# Mutating an antibody Fv against a DUF951 protein

The target is a DUF951 domain-containing protein from Tissierellia: MKILKYFEGEIVTLKKPHACGENRWKILKKGVDVKLQCEECGKIVSLERIEFERRIRRILLDTGKWIAIVNRE

The starting Fv, numbered sequentially along each chain: VH: EVQLLESGGGLVQPGGSLRLSCAASGFAFSFSTMNWVRQAPGKGLEWVSSISGRGTLTYYADSLKGRFTISRDNSKNTLYLQMNSLRAEDTAVYYCAREIRLSLYIWGQGTLVTVSS VL: QSVLTQPPSASGTPGQRVTISCTGTSSNKFRDGVFSWYQQLPGTAPKLLIYGNNIRPSGVPNRFSGSKSGTSASLAISGLRSEDFADYYCGTFDVSTPSTVFGGGTRLEIK

Predicted complex (target, then binder):
């Protein structure tokens, strides 16, 4: 099982966008649950970590480049 | 190199208005949460406002009571703070800062706002 | 009143080690919170020293270290130098605002 690398304050995409159409999510808290805030409408959702890791797809690097989460070293 | 350069500070009378600017370079500004932080003379740091990378989410310290408006122009890589109904207690150095991993990673040098009659 | 409490001052002599504390209330947000530390040299802007409780940004010497225990964080400075004379602020991200909350600051004197 690959350990995914992501941290609080990073911006990710999920398998499906939020109902508002936005798919940029800011990680606010990384605990038993992961708290995410939609970058367009501000809605905060919580996912169990396992479920979050099934849904996460891409992560935004500090350079402004998006990469697949499985390629994050 | 990453740079943040504030401008627009100065002397203003109580009740007046002032617009601060923060020019950004060297990073993906349009994806970055930006913050204003102020520091009154001889005092500590006080968070003022933040704005999401798209500019759709804005937040303010309760102490401002709706007098300040944060905004950004991503085509110009510039962050703004519109300050209205200024009071003596707003006298401070105002810093812009880039948020990375929920911390204020890069700071400008600050611009001084003095509210005095 | 700041919800993060720091001692107003600390002191040491060159070559010594000093620690500066930062204590939140017993709230769970500080127990699970991630702390940062900022250095402000006289007349200059703040500079990030530590984020993620214990991570140094590029360019910060390894004599600066951070740690966390419960709702408390500590900044340790080993091998004190005269250039370490500064104000030091802790901060944590408060999800409810959402924004950085700062401690009141600690003035470090080098004697």
């Amino acid at each position: 099982m690959k350990i995914l690398k992501y941290f609080e304050g990073e911006i990710v995409t999920l398998k499906k966008p939020h109902a508002c159409g936005e798919n940029r999510w800011k990680i606010l808290k990384k605990g038993v649950d992961v708290k995410l805030q939609c970058e367009e409408c501000g809605k905060i959702v919580s996912l169990e970590r396992i479920e979050f890791e099934r849904r996460i797809r891409r992560i935004l690097l500090d350079t402004g480049k998006w990469i697949a989460i499985v390629n994050r070293e | 190199e990453v740079q943040l350069l504030e401008s627009g500070g100065g002397l203003v009378q109580p009740g007046g208005s002032l617009r601060l600017s923060c020019a950004a370079s060297g990073f993906a500004f349009s994806f970055s949460t930006m913050n204003w932080v102020r520091q009154a003379p001889g005092k500590g740091l006080e968070w003022v406002s933040s704005i999401s990378g798209r500019g759709t989410l804005t937040y303010y310290a309760d102490s401002l009571k709706g007098r300040f408006t944060i905004s950004r122009d991503n085509s110009k890589n510039t962050l703004y703070l519109q300050m209205n109904s200024l009071r003596a207690e707003d006298t401070a150095v105002y810093y812009c800062a880039r948020e990375i991993r929920l911390s204020l990673y890069i700071w400008g040098q600050g611009t001084l706002v003095t509210v005095s009659s | 009143q700041s919800v993060l409490t720091q001692p107003p001052s600390a002191s040491g002599t060159p070559g010594q080690r000093v620690t500066i504390s930062c204590t939140g209330t017993s709230s769970n947000k500080f127990r699970d919170g991630v702390f940062s530390w900022y250095q402000q040299l006289p007349g200059t802007a703040p500079k990030l020293l530590i984020y993620g409780n214990n991570i140094r940004p590029s360019g910060v010497p390894n004599r600066f270290s951070g740690s966390k225990s419960g709702t408390s964080a500590s900044l340790a400075i080993s091998g004190l130098r005269s250039e370490d004379f500064a104000d030091y602020y802790c901060g944590t991200f408060d999800v409810s605002t959402p924004s950085t909350v700062f401690g009141g600051g600690t003035r470090l004197e080098i004697k």

Plausible as they may be, all structures and binding effects here are computed predictions, not measurements.

## 1. Heavy Y59R + heavy L102P

What happens to binding in the heavy Y59R + heavy L102P variant?

It is predicted to fall sharply, so the starting Fv remains the working design. Originally, heavy Y59 in CDR-H2 hydrogen-bonds to target Q37, and heavy L102 in CDR-H3 rests against target E8 and G9. The variant cannot be placed reliably on the target. Arginine may not reproduce the tyrosine's bond, and proline may distort the loop, but their effects cannot be separated.

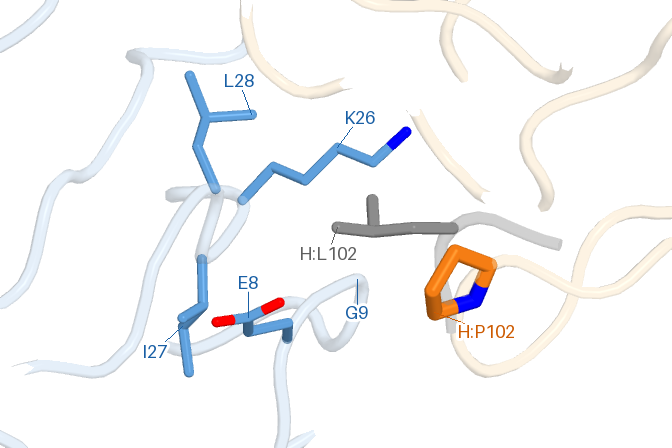
Heavy L102P, with the old side chain in gray, the new one in orange, and target E8, G9, K26, I27 and L28 in blue. The close-ups each come from a single predicted structure, whose polar contacts are dashed; the text counts only contacts that most of the models share.

## 2. Heavy L102R

Would ordering heavy L102R give a better binder than the working design?

No, the prediction is an equivalent binder, and the mutation is left out. Arginine keeps the contacts with target E8 and G9, adds a salt bridge to E8, and reaches target L28, hydrogen-bonding to its backbone. Heavy R98, I100 and R101 also gain contacts. However, the salt bridges from heavy E99 to target K26 and from light D32 to target K29 disappear, so gains and losses may cancel.

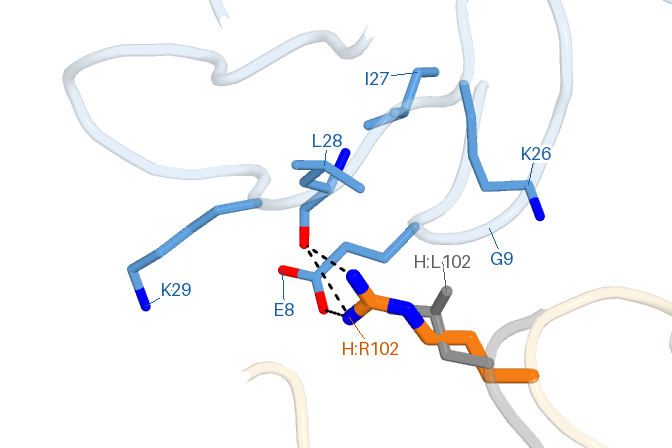
Heavy L102R beside target E8, G9, K26, I27, L28 and K29.

## 3. Heavy T33V

If heavy T33V were adopted, would it be worth keeping?

No, predicted binding declines, and threonine stays. Heavy T33 in CDR-H1 hydrogen-bonds to target K26, while the valine variant yields no trustworthy bound structure. Valine is nearly the same shape but has a methyl in place of the hydroxyl, which suggests that the polar group is what matters beside this lysine.

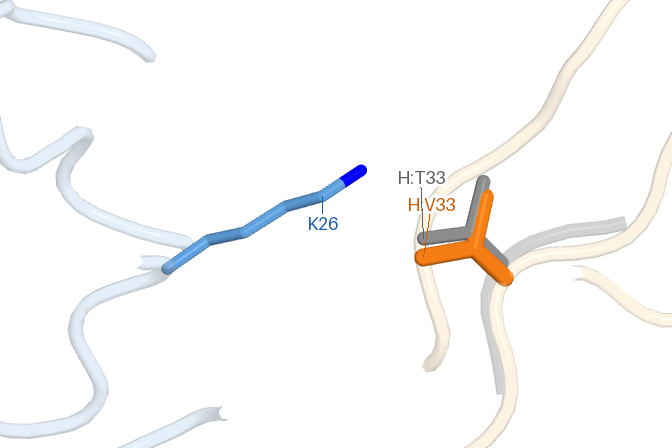
Heavy T33V beside target K26.

## 4. Heavy T56L + light F93I

How does binding respond to heavy T56L + light F93I?

It is expected to go down, so neither mutation is kept. Heavy T56 in CDR-H2 lies against target E40 and hydrogen-bonds to the backbone of target E39 and E40. Leucine still touches E40 but loses those bonds. In CDR-L3, light F93 leans on target L28, whereas the smaller isoleucine finds no lasting partner. Either loss, or both, could explain the decline.

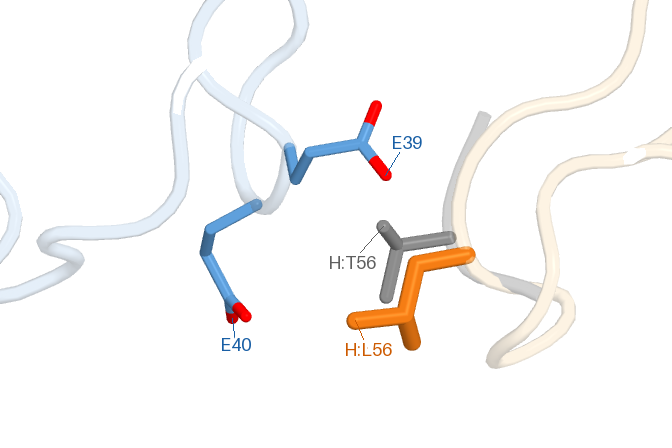
Heavy T56L near target E39 and E40.

## 5. Heavy T56H

Would heavy T56H make a better binder?

No, it is modelled as about equal, and the working design is unchanged. Histidine stays against target E40 and hydrogen-bonds to it, replacing threonine's bonds to the target backbone. One polar arrangement seems to substitute for another.

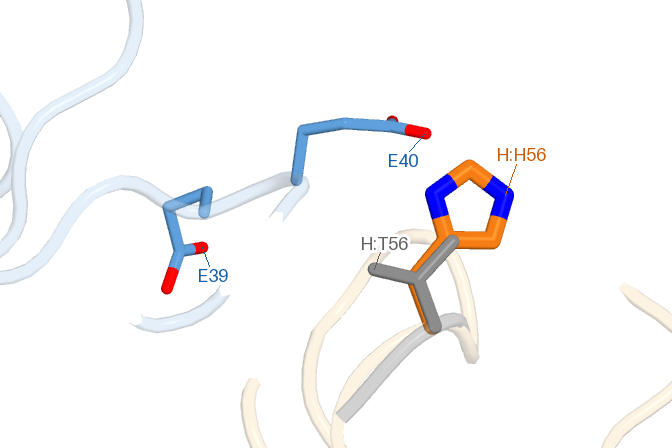
Heavy T56H near target E39 and E40.

## 6. Heavy T56K

Is heavy T56K worth keeping for binding purposes?

Yes, predicted binding improves, and it joins the working design. Lysine also gives up threonine's backbone hydrogen bonds, but it lies along target E40 and forms a salt bridge with it. A full positive charge probably suits this acidic loop better than threonine or a mostly neutral histidine does.

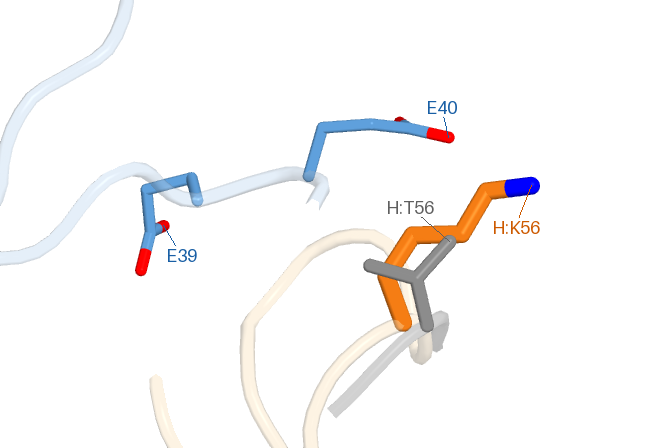
Heavy T56K near target E39 and E40.

## 7. Heavy L102F

What does heavy L102F do to binding?

Binding is predicted to stay put, so the working design does not change. The ring retains leucine's contacts with target E8 and G9 and extends to target K26 and L28. Elsewhere, heavy R98 and I100 engage target D62, and heavy F31 trades target G64 for R24. Meanwhile, light D32 no longer rests on target K29, nor light F93 on target L28. Contact appears to be redistributed with little net benefit.

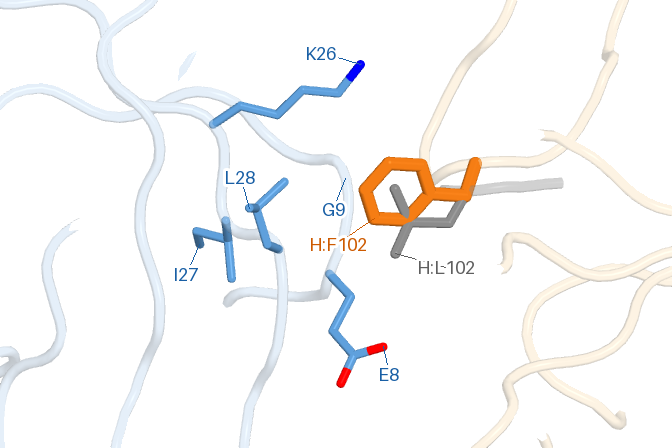
Heavy L102F with target E8, G9, K26, I27 and L28.

## 8. Heavy E99F

Would ordering heavy E99F deliver a better binder?

No, the computed result is a far worse binder, and glutamate stays. Heavy E99 in CDR-H3 forms a salt bridge with target K26, and with phenylalanine no dependable complex emerges. Variant 2 loses the same bridge amid other gains without a net penalty, so the harm here may also come from forcing a bulky, nonpolar ring into a polar site.

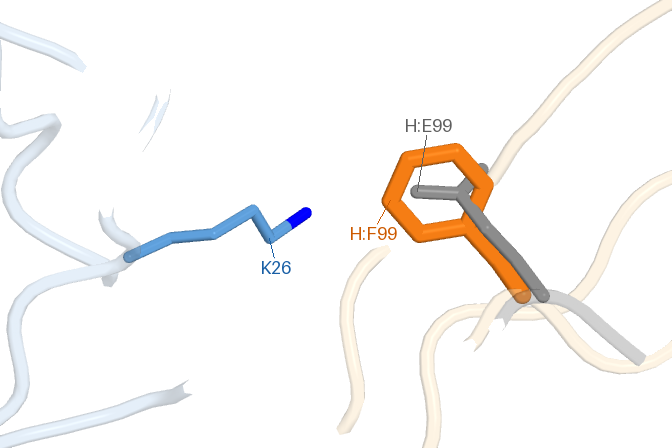
Heavy E99F beside target K26.

## 9. Light P98L

If light P98L were adopted, would it earn its place?

Yes, modelled binding improves, and it is carried forward with heavy T56K. Light P98 in CDR-L3 only grazes target Q37, whereas leucine settles against target L28. Heavy R98 also gains a hydrogen bond to the backbone of target D62, and heavy R101 reaches target E10. The hydrophobic pairing of leucines plausibly helps, though these heavy-chain contacts may contribute too.

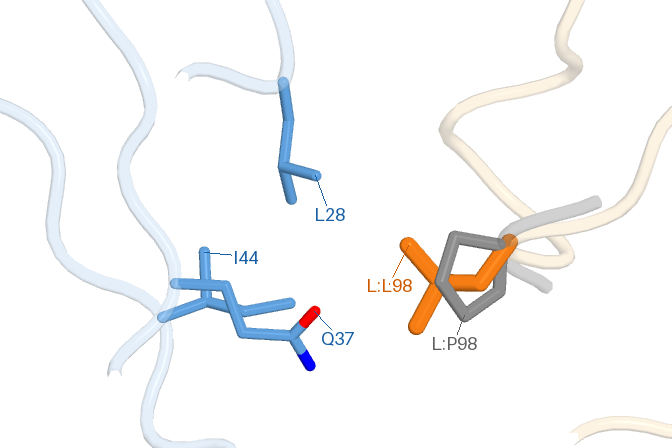
Light P98L with target L28, Q37 and I44.

## 10. Heavy L57D

What happens to binding with heavy L57D?

It is predicted to drop steeply, and the variant is discarded. Heavy L57 in CDR-H2 fits against target Q37, E39 and G42. Aspartate merely brushes these and target C38 and C41. The shorter side chain probably sacrifices nonpolar contact while bringing a negative charge to an already acidic loop.

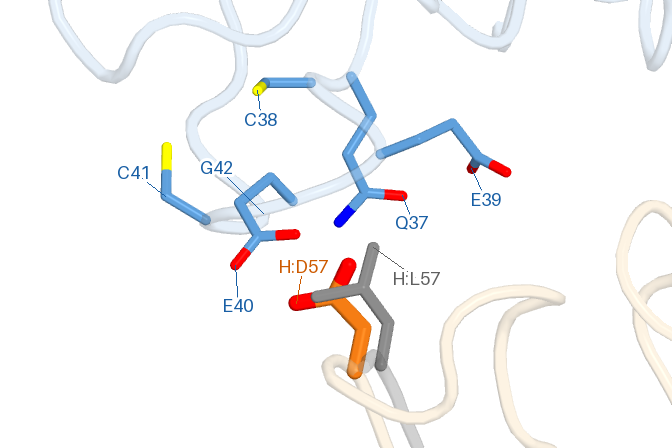
Heavy L57D with target Q37, C38, E39, E40, C41 and G42.

## 11. Heavy R54K

Would heavy R54K give a better binder than the working design?

No, an equivalent one is expected, so arginine remains. In the working design, heavy R54 in CDR-H2 sits against target R24 despite their like charges. Lysine instead forms salt bridges with target E22 and E40, while heavy F31 picks up contact with target R24. The exchange looks favorable, so the contacts do not explain the flat result.

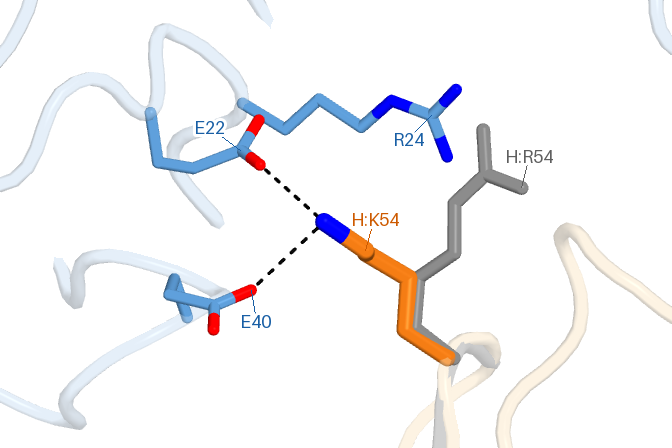
Heavy R54K among target E22, R24 and E40.

## 12. Heavy R54Y + heavy R101L

Would heavy R54Y + heavy R101L be worth adopting?

No, computed binding declines, and both arginines stay. Tyrosine keeps the contact with target R24 without the like-charge pairing. In CDR-H3, heavy R101 spans target F7 and E10, but leucine reaches only E10. Heavy R98 also loses its bond to the backbone of target D62. These CDR-H3 losses are a plausible cause, although neither mutation is tested alone.

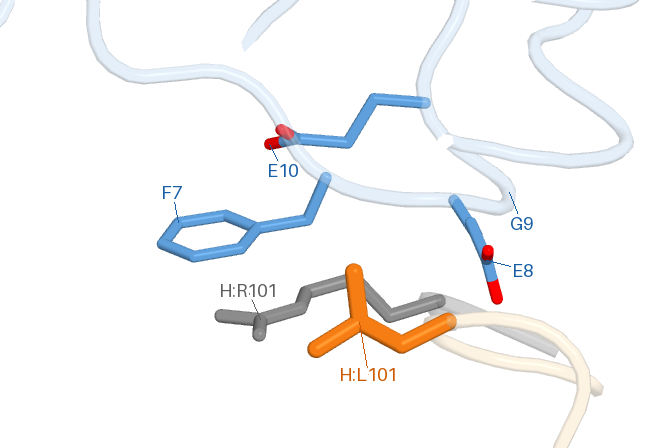
Heavy R101L with target F7, E8, G9 and E10.

## 13. Light K29F + light T97S

How does binding change with light K29F + light T97S?

It is predicted to hold steady, and the pair is not carried forward. Neither light position 29 in CDR-L1 nor light position 97 in CDR-L3 touches the target persistently, before or after mutation, which probably explains the indifference.

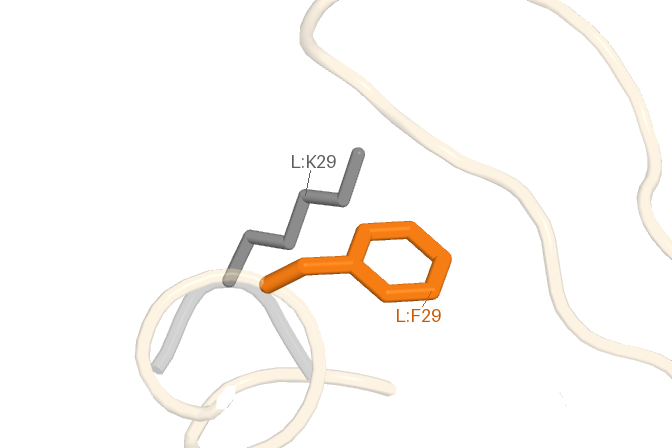
Light K29F, with no target residue near enough to be drawn.

## 14. Heavy L102F + light I55E

Would ordering heavy L102F + light I55E give a better binder?

Yes, a better binder is predicted, and both enter the working design. Phenylalanine again adds target K26 and L28 to leucine's contacts with target E8 and G9. Light I55 in CDR-L2 has no stable target partner, and glutamate only skims target F7. Light D32 loses its contact and salt bridge with target K29.

These contacts do not clearly explain the gain. Heavy L102F alone is neutral in variant 7, before light P98L is present, so the benefit could come from light I55E, from the pair, or from the changed background.

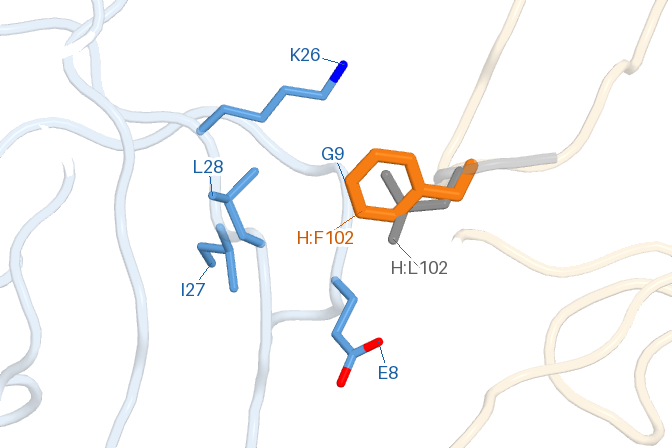
Heavy L102F beside target E8, G9, K26, I27 and L28.

## 15. Light L98W

If light L98W were adopted, would it be worth keeping?

No, predicted binding weakens, and leucine stays. In the current working design, light L98 makes only glancing contact with target L28, Q37 and I44. Tryptophan presses against L28 and Q37, but light F93 loses its hold on target L28, and heavy F31 shifts from target G64 to R24. The large ring may crowd out a useful neighbor that leucine leaves in place.

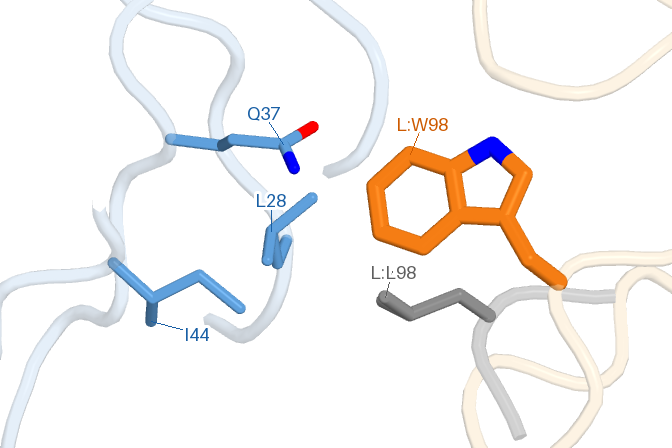
Light L98W with target L28, Q37 and I44.

## The resulting design

The best design is variant 14, carrying heavy T56K + heavy L102F + light I55E + light P98L. It is predicted to bind far better than the starting Fv, with a confidently modelled interface.

Its sequence: VH: EVQLLESGGGLVQPGGSLRLSCAASGFAFSFSTMNWVRQAPGKGLEWVSSISGRGKLTYYADSLKGRFTISRDNSKNTLYLQMNSLRAEDTAVYYCAREIRFSLYIWGQGTLVTVSS VL: QSVLTQPPSASGTPGQRVTISCTGTSSNKFRDGVFSWYQQLPGTAPKLLIYGNNERPSGVPNRFSGSKSGTSASLAISGLRSEDFADYYCGTFDVSTLSTVFGGGTRLEIK

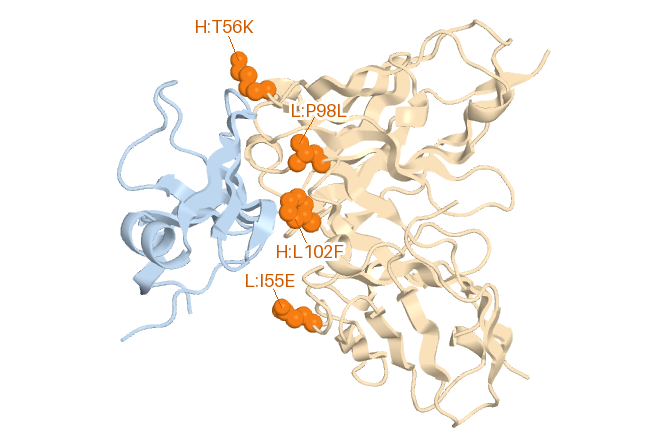
The whole final complex, with the target in pale blue, the binder in pale orange, and side chains that differ from the start as orange spheres.

## What the target wants

Around the acidic loop at target E39 and E40, the predictions favor a positive lysine at heavy 56 and a nonpolar leucine at heavy 57, with heavy Y59 hydrogen-bonding to target Q37. Either arginine or lysine serves at heavy 54. At target K26, they favor polar partners: a hydroxyl at heavy 33 and a carboxylate at heavy 99.

Around target L28, the favored design places hydrophobic side chains: phenylalanines at light 93 and heavy 102, and a medium-sized leucine at light 98. Heavy 102 also tolerates leucine or arginine, and its phenylalanine is part of a predicted gain only alongside light E55. Heavy R101 covers target F7 and E10, heavy R98 and I100 meet target D62, and heavy F31 lies against target L60 and G64.

The predictions argue against aspartate at heavy 57, nonpolar replacements at heavy 33 or 99, and tryptophan at light 98. Proline at heavy 102, arginine at heavy 59, leucine at heavy 56 or 101, tyrosine at heavy 54 and isoleucine at light 93 are also suspect, though each appears only in a paired mutation.